# Side-chain changes in a nanobody modelled against the phosphocarrier protein HPr

## The target and its site

The target was HPr from Eubacteriales, a small phosphocarrier protein of the bacterial sugar phosphotransferase system. The binder was a nanobody of 125 residues. Every structure and binding effect described here was computed, and none was measured.

Target sequence: MKEFSVTVNSATGLHARPASQLVSEASKFKSDIKLNKGDVSVNGKSIMGVLGLGVLTGDTIRITAEGTDEHEAVNALEALFEAGL

Starting nanobody: QVQLVESGGGLVQAGGSLRLACIASGRTSSIKETAWFRQAPGKEREFVAAINVITGNTYYGESVKGRFTISRDNAKNTVYLQMNRLKPEDTAVYFCAALASVRDPGGNPVDKVFWGQGTQVTVSS

Structure prediction before any mutation:
Amino acid sequence: MKEFSVTVNSATGLHARPASQLVSEASKFKSDIKLNKGDVSVNGKSIMGVLGLGVLTGDTIRITAEGTDEHEAVNALEALFEAGL
Amino acid sequence: QVQLVESGGGLVQAGGSLRLACIASGRTSSIKETAWFRQAPGKEREFVAAINVITGNTYYGESVKGRFTISRDNAKNTVYLQMNRLKPEDTAVYFCAALASVRDPGGNPVDKVFWGQGTQVTVSS
């Protein structure tokens, strides 16, 4: 299992458009991908799950990937947030 | 554009079962994903389960995995939540929500969430 934490810098948090971008990227990988905010965990391949996490600008979330491509998944998702997600 | 109506809530004893239904009307062909959320008094709204309309993939919140099952009947435009082995902590208002593609004034596709009004589920000991 690989993981990273990120503070969301997007001006609108993880609303519909950034959530769709995240889910589209996560869906490229075979790994089980989860987003975690506090004790709440959602599947990173469900748009409604990601929206339901209620991530606002300035929130810190922990993203986990577990599977054969977990390193690639973490790298790609981390790059997405570095690009301004 | 998309209207959602929940049904099937009620009072049930712990260990029991309920089946919720979410009936969609309007522009139902634009729905990409349908989900159930719940909100207990004094708590934040919690994701329960979702189903991708195109692929049929299902997703569950950790607290309900193994106990709840989401399913869809395309012919009836209805999404179901089968809730088994109910616990008092499952007591909440359950909301149906749908993510649907609509077009903005410029003709560009944009995703929007549509909500039902909710149905009360009460689990007594």

Residues are numbered sequentially along each chain, without an antibody numbering scheme. The site on HPr comprised the helical residues Ala16, Ser20, Ile47, Met48, Gly49, Leu51 and Gly52, the strand residue Asn43, and the loop residues Lys45 and Ser46.

In the starting model, the binder's Glu33, Ala35, Phe37, Phe47 and Val113 surrounded the target's Met48, and Glu33 also formed hydrogen bonds to HPr. The binder's Tyr59 lay along the target's loop, and its Leu99 met the target's Ile47. At the edge, Lys34 of HPr formed a salt bridge with the binder's Glu62 but was also near the like charge of its Lys65.

Each candidate carried one change to the best design so far, called the current lead, and was compared with it. All changed positions belong to the nanobody.

## The three binding loops

The first candidate changed tyrosine 59 to phenylalanine in CDR2, and computed binding went down sharply. Tyr59 had rested against Asn43, Lys45 and Ser46 of HPr, with a hydrogen bond to the Lys45 backbone. Phenylalanine keeps the ring but lacks the hydroxyl. The candidate could not be placed reliably on the target, so a role for that group remained conjecture.

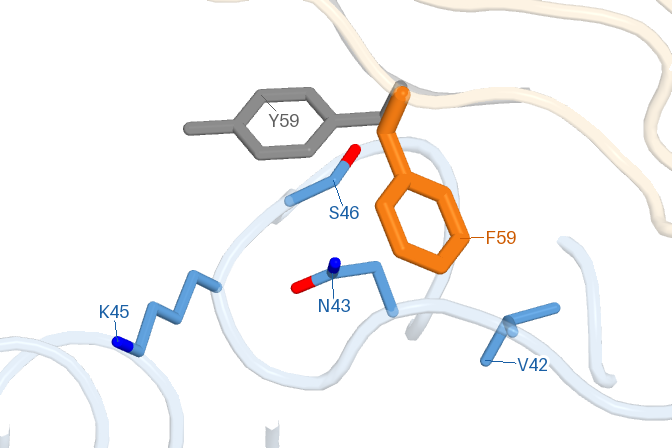
Tyrosine 59 to phenylalanine, laid onto the earlier pose beside Val42, Asn43, Lys45 and Ser46, with the old side chain gray, the new one orange and target residues blue. In every panel, a dashed line is a polar contact in that particular model; the discussion ignores those that don't recur across predictions.

Changing aspartate 111 to isoleucine in CDR3 was predicted to impair binding severely. The aspartate had only grazed the target's Ala16 and Ser20, and its hydrophobic replacement gave no dependable model of the complex. Such marginal contacts did not account for so large a loss.

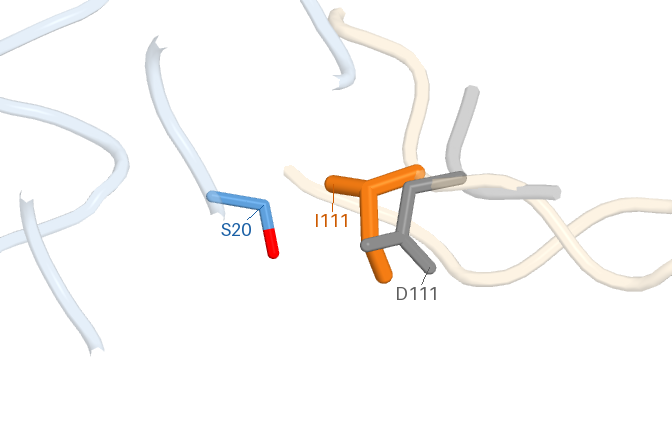
Aspartate 111 to isoleucine, shown with the target's Ser20.

In CDR1, the change of lysine 32 to tryptophan left predicted binding much weaker. Lys32 had made no lasting contact with HPr, and the binding arrangement became uncertain with tryptophan. A bulky ring had replaced a flexible charged chain, but the contacts offered no explanation.

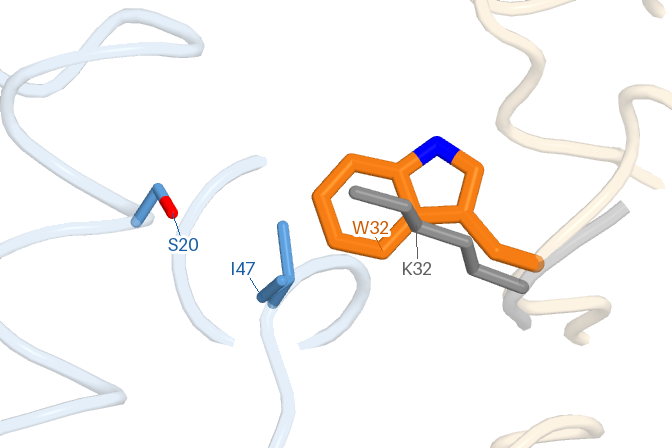
Lysine 32 to tryptophan, shown with the target's Ser20 and Ile47.

Leucine 99 to aspartate, in CDR3, was predicted to be highly damaging. Leu99 had leaned against the target's Ile47, whereas the aspartate candidate found no reliable placement. A carboxylate is costly to remove from water, and this hydrophobic surface probably offered it nothing in return.

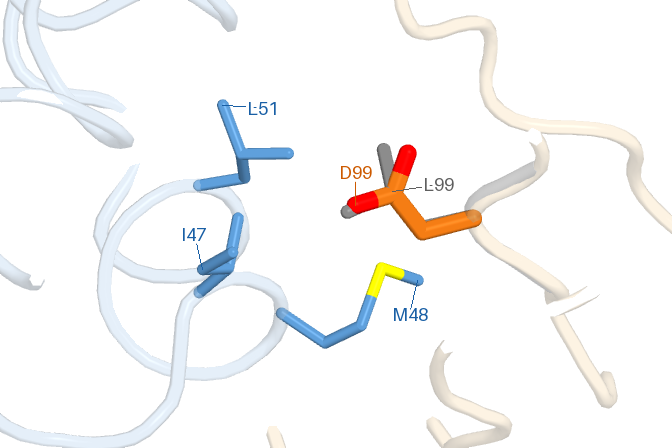
Leucine 99 to aspartate, laid onto the earlier pose near the target's Ile47, Met48 and Leu51.

With tyrosine 59 to leucine, predicted binding was essentially unchanged. The nanobody, however, adopted a different pose, in which Leu59 met the target's Met48 and Leu51 in place of Asn43, Lys45 and Ser46. Those nonpolar partners suit leucine, so the result did not show that it could do the tyrosine's original job. The lead kept Tyr59.

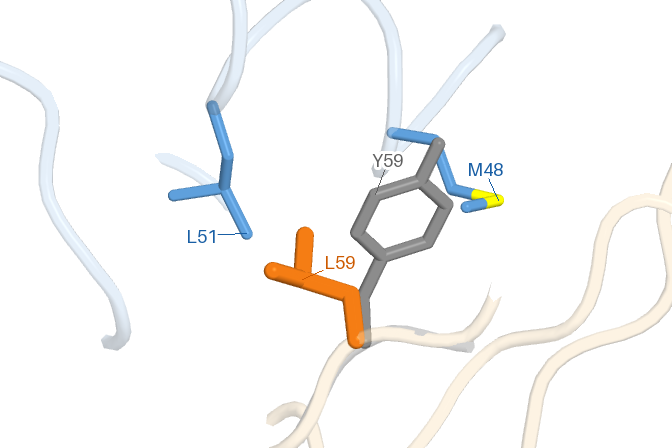
Tyrosine 59 to leucine, with the old binder laid onto the new pose beside the target's Met48 and Leu51.

## CDR3 and the target's helices

The change of asparagine 108 to glutamine was predicted to be tolerated, without gain. Neither residue held a steady contact with HPr, so lengthening the amide side chain by one carbon presumably left the interface alone. It was not retained.

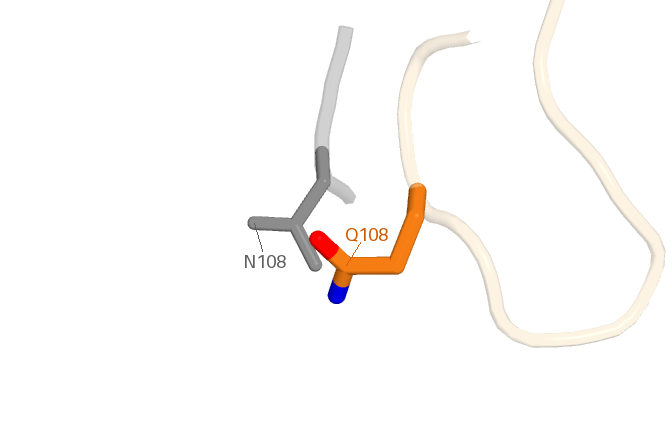
Asparagine 108 to glutamine, with no target residue close enough to be drawn.

Predicted binding was greatly reduced by aspartate 111 to serine. The faint contacts with the target's Ala16 and Ser20 gave way to a complex that could not be modelled with confidence. A small polar residue had now fared as poorly as a hydrophobic one in the starting design, for reasons the contacts did not reveal.

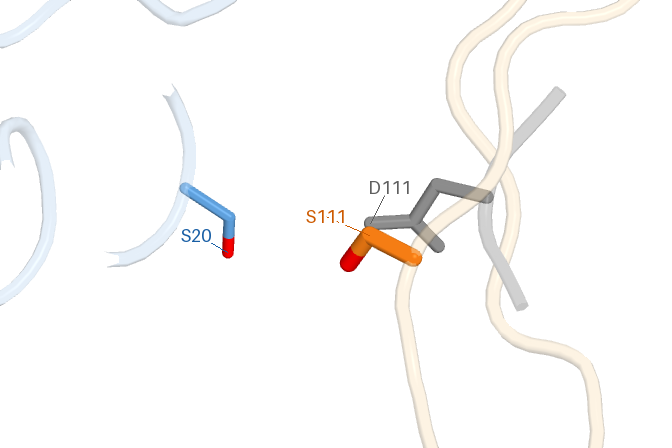
Aspartate 111 to serine, shown with the target's Ser20.

For leucine 99 to valine, computed binding went up. Leucine had contacted the target's Ile47, while valine reached both Ile47 and Met48. The shorter, branched side chain probably fitted more closely against this pair, while keeping the nonpolar character that aspartate had lacked. This candidate became the current lead, and Val99 was carried forward.

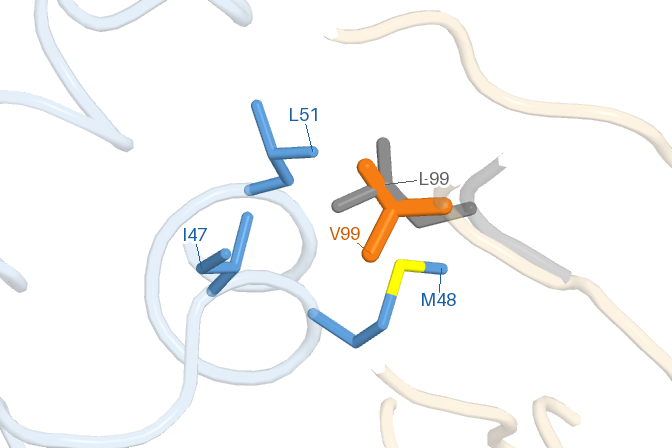
Leucine 99 to valine, shown with the target's Ile47, Met48 and Leu51.

## The flanks of the site

On the Val99 lead, tyrosine 59 to valine made predicted binding far weaker. Tyr59 had covered the target's Asn43, Lys45 and Ser46, but valine lost Lys45, probably because it was too short to span the surface. Contacts gained elsewhere did not compensate: the binder's Glu62 formed a salt bridge with Lys34, its Asp111 settled against Ala16, and its Val113 met Met48.

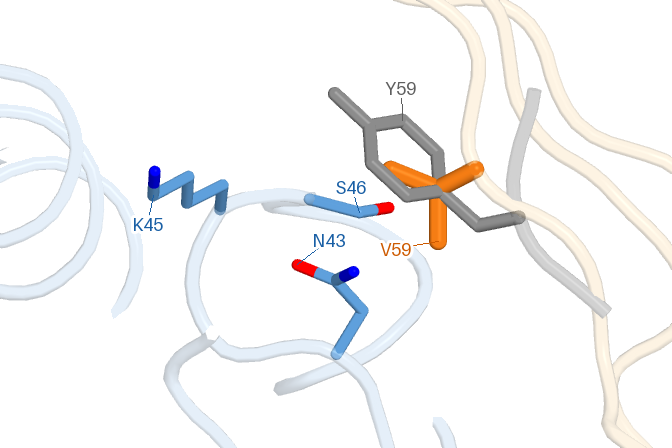
Tyrosine 59 to valine, shown with the target's Asn43, Lys45 and Ser46.

Lysine 32 to tryptophan, applied to the same lead, was predicted to impair binding. The lysine had just brushed the target's Ile47. Tryptophan made fuller contact with it, and the binder's Val113 gained contact with Met48. These additions did not explain the decline, and showed that more contact need not mean a better design.

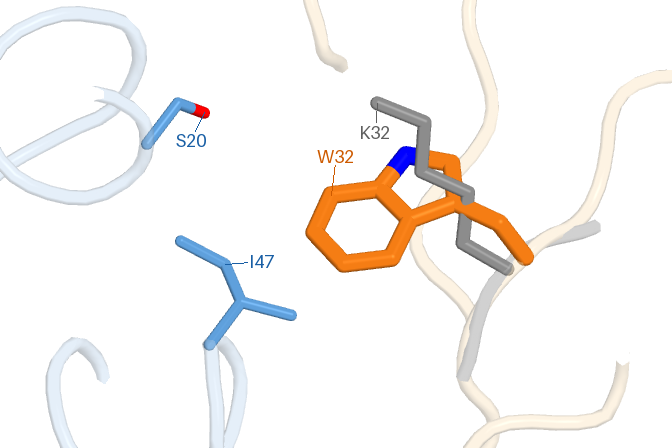
Lysine 32 to tryptophan in the Val99 design, shown with the target's Ser20 and Ile47.

When tyrosine 59 to phenylalanine was repeated on this lead, predicted binding was about the same. Both rings lay against the target's Asn43, Lys45 and Ser46, and the tyrosine showed no hydrogen bond to Lys45 in this model. The ring alone seemed sufficient here, unlike in the starting design. Tyr59 stayed.

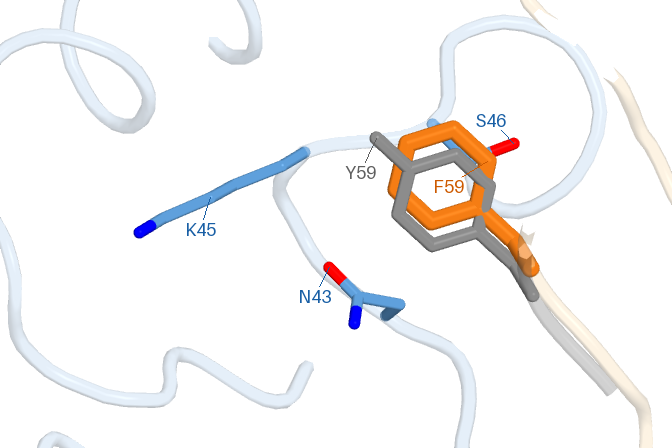
Tyrosine 59 to phenylalanine in the Val99 design, shown with the target's Asn43, Lys45 and Ser46.

Serine 101 to threonine, in CDR3, left computed binding roughly level and was not adopted. Neither side chain engaged HPr consistently, so the added methyl group apparently had no target surface to cover.

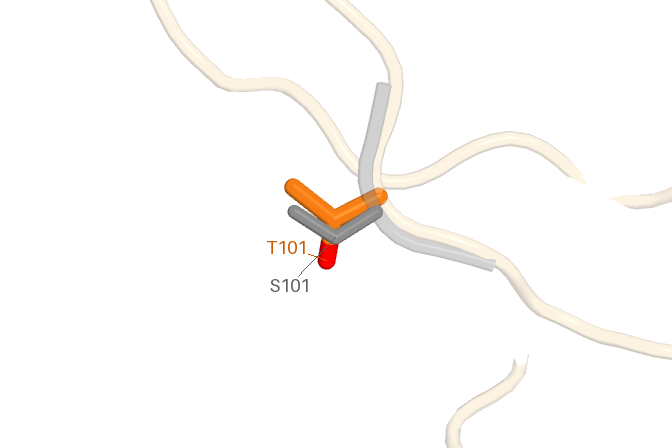
Serine 101 to threonine, with no target residue close enough to be drawn.

## Around the target's Ser46, Ile47 and Met48

In CDR1, glutamate 33 to leucine sent computed binding steeply down. Glu33 had touched the target's Ser46 and Met48, and had hydrogen-bonded to Ser46 and to the backbone of Ile47 and Met48. Backbone amides at the start of a helix are natural partners for a carboxylate. Leucine cannot accept hydrogen bonds, which probably explains why no dependable complex emerged.

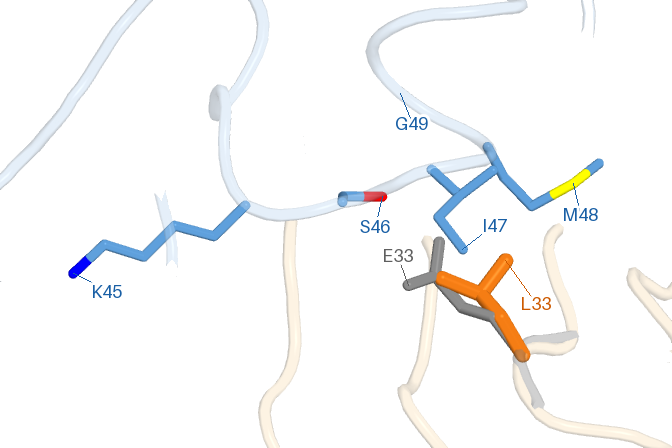
Glutamate 33 to leucine, laid onto the earlier pose beside the target's Lys45, Ser46, Ile47, Met48 and Gly49.

Alanine 98 to isoleucine, in CDR3, was predicted to be tolerated but no better. Both residues made only glancing contact with the target's Met48. The additional hydrophobic bulk was apparently not directed into the interface, and the change was set aside.

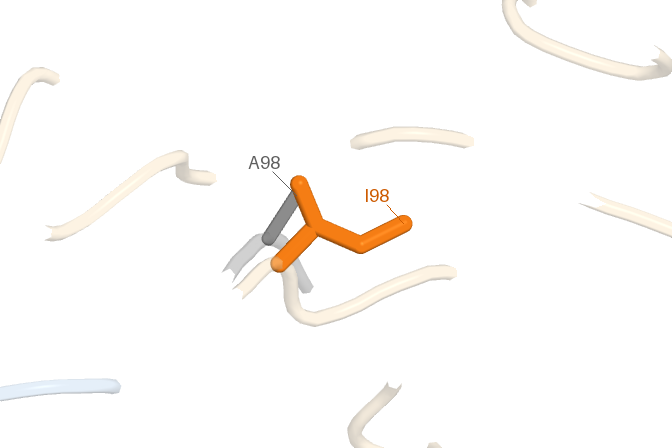
Alanine 98 to isoleucine, with no target residue close enough to be drawn.

Predicted binding was likewise little changed by alanine 98 to glycine, which preserved the same faint contact with the target's Met48. Since neither enlarging nor removing the side chain mattered much, it probably contributed little to recognition. The lead kept Ala98.

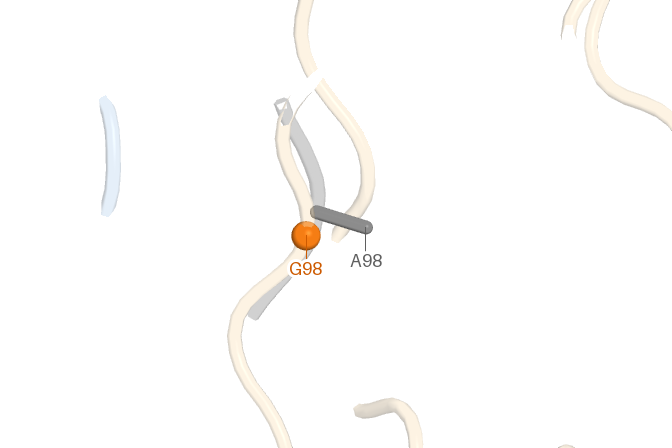
Alanine 98 to glycine, with no target residue close enough to be drawn.

Changing glutamate 33 to lysine was predicted to be severely damaging. The hydrogen bonds to the target's Ser46 and the Ile47 and Met48 backbone were lost along with any reliable placement. Lysine brings a positive hydrogen-bond donor to a site that appears to need an acceptor. Together with the leucine result, this suggested that the carboxylate anchored the complex.

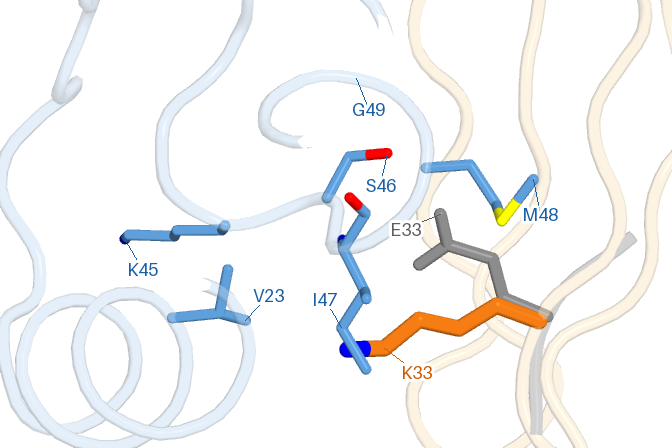
Glutamate 33 to lysine, laid onto the earlier pose beside the target's Val23, Lys45, Ser46, Ile47, Met48 and Gly49.

## The rim from Ala16 to Asn43 of the target

Aspartate 111 to isoleucine, now made alongside Val99, was predicted to improve binding. The aspartate's hydrogen bond to the target's Ser20 was exchanged for nonpolar contact with Ala16, whose methyl group suits an aliphatic partner. The same change had been highly damaging alongside Leu99, so valine may have seated CDR3 in a way that let isoleucine fit. This candidate became the current lead, carrying both Val99 and Ile111.

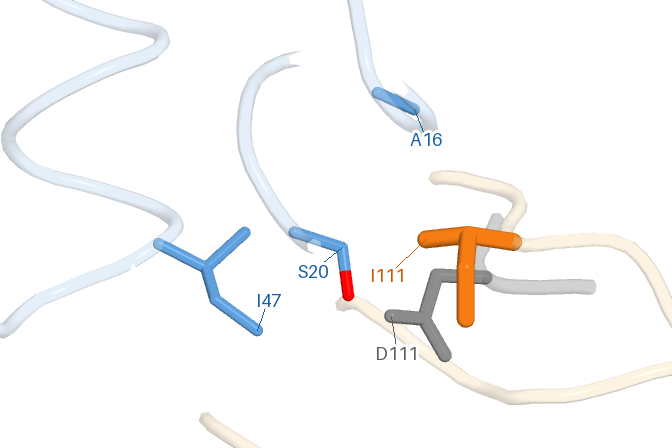
Aspartate 111 to isoleucine in the Val99 design, shown with the target's Ala16, Ser20 and Ile47.

On this lead, lysine 32 to tryptophan left predicted binding about unchanged. Lysine had skimmed the target's Ser20 and Ile47, whereas tryptophan rested against Ile47. The earlier penalty had disappeared, although the contacts did not show why. With no advantage to the ring, Lys32 was kept.

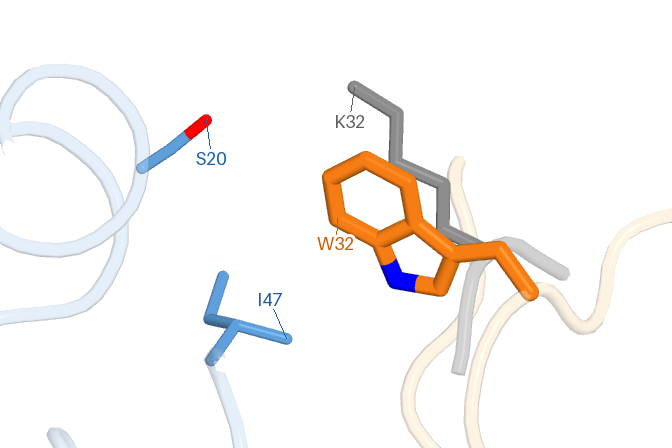
Lysine 32 to tryptophan in the Val99 and Ile111 design, shown with the target's Ser20 and Ile47.

Tyrosine 59 to phenylalanine was predicted to be tolerated on the same lead, with no clear gain. Phenylalanine kept the contacts with the target's Asn43, Lys45 and Ser46, but lost the hydrogen bond that tyrosine made to the Lys45 backbone in this model. That bond therefore seemed dispensable here, perhaps because the rest of the interface held better than at the start. The lead retained Tyr59.

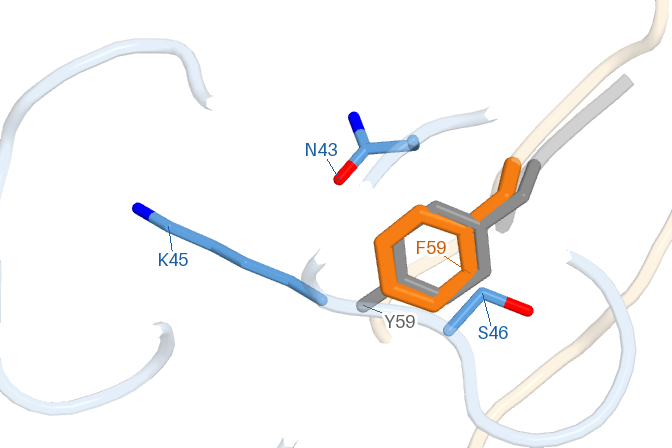
Tyrosine 59 to phenylalanine in the Val99 and Ile111 design, shown with the target's Asn43, Lys45 and Ser46.

## The resulting complex

The best design differed from the start by two changes in CDR3, leucine 99 to valine and aspartate 111 to isoleucine. Its predicted binding was far stronger than that of the starting nanobody, and its interface was modelled with confidence.

Final nanobody: QVQLVESGGGLVQAGGSLRLACIASGRTSSIKETAWFRQAPGKEREFVAAINVITGNTYYGESVKGRFTISRDNAKNTVYLQMNRLKPEDTAVYFCAAVASVRDPGGNPVIKVFWGQGTQVTVSS

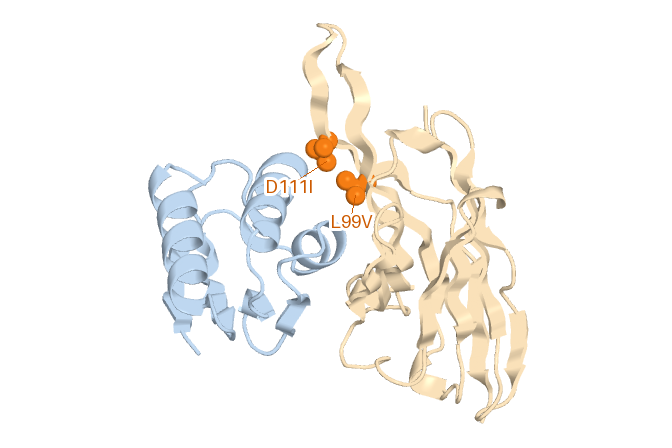
The whole final complex, with the target pale blue, the binder pale orange and the side chains that differ from the start as orange spheres.

## What HPr asks of a binder

The predictions favored a nonpolar enclosure for the target's Met48, with a polar anchor beside it. The anchor was the binder's Glu33, which bonded to the target's Ser46 and the backbone of Ile47 and Met48. The binder's Ala35, Phe37 and Phe47 lined the enclosure, with Phe37 also covering Gly52 and Phe47 covering Gly49, although these three positions were never varied.

Elsewhere on the binder, the models preferred a compact hydrophobic valine at position 99, against Ile47 and Met48 of HPr. They preferred isoleucine at 111, against Ala16, but only once Val99 was present. At 59 they favored an aromatic ring across Asn43, Lys45 and Ser46, with tyrosine the safer choice because phenylalanine matched it only in the improved leads. Changes at 98, 101 and 108 made little predicted difference.

The predictions argued against leucine or lysine at 33, aspartate at 99, valine at 59 and, in the starting design, serine at 111. Leucine at 59 came with a different pose, and tryptophan at 32 was at best neutral. Because the same change could fare very differently from one lead to another, each preference applies most securely to the background in which it was computed.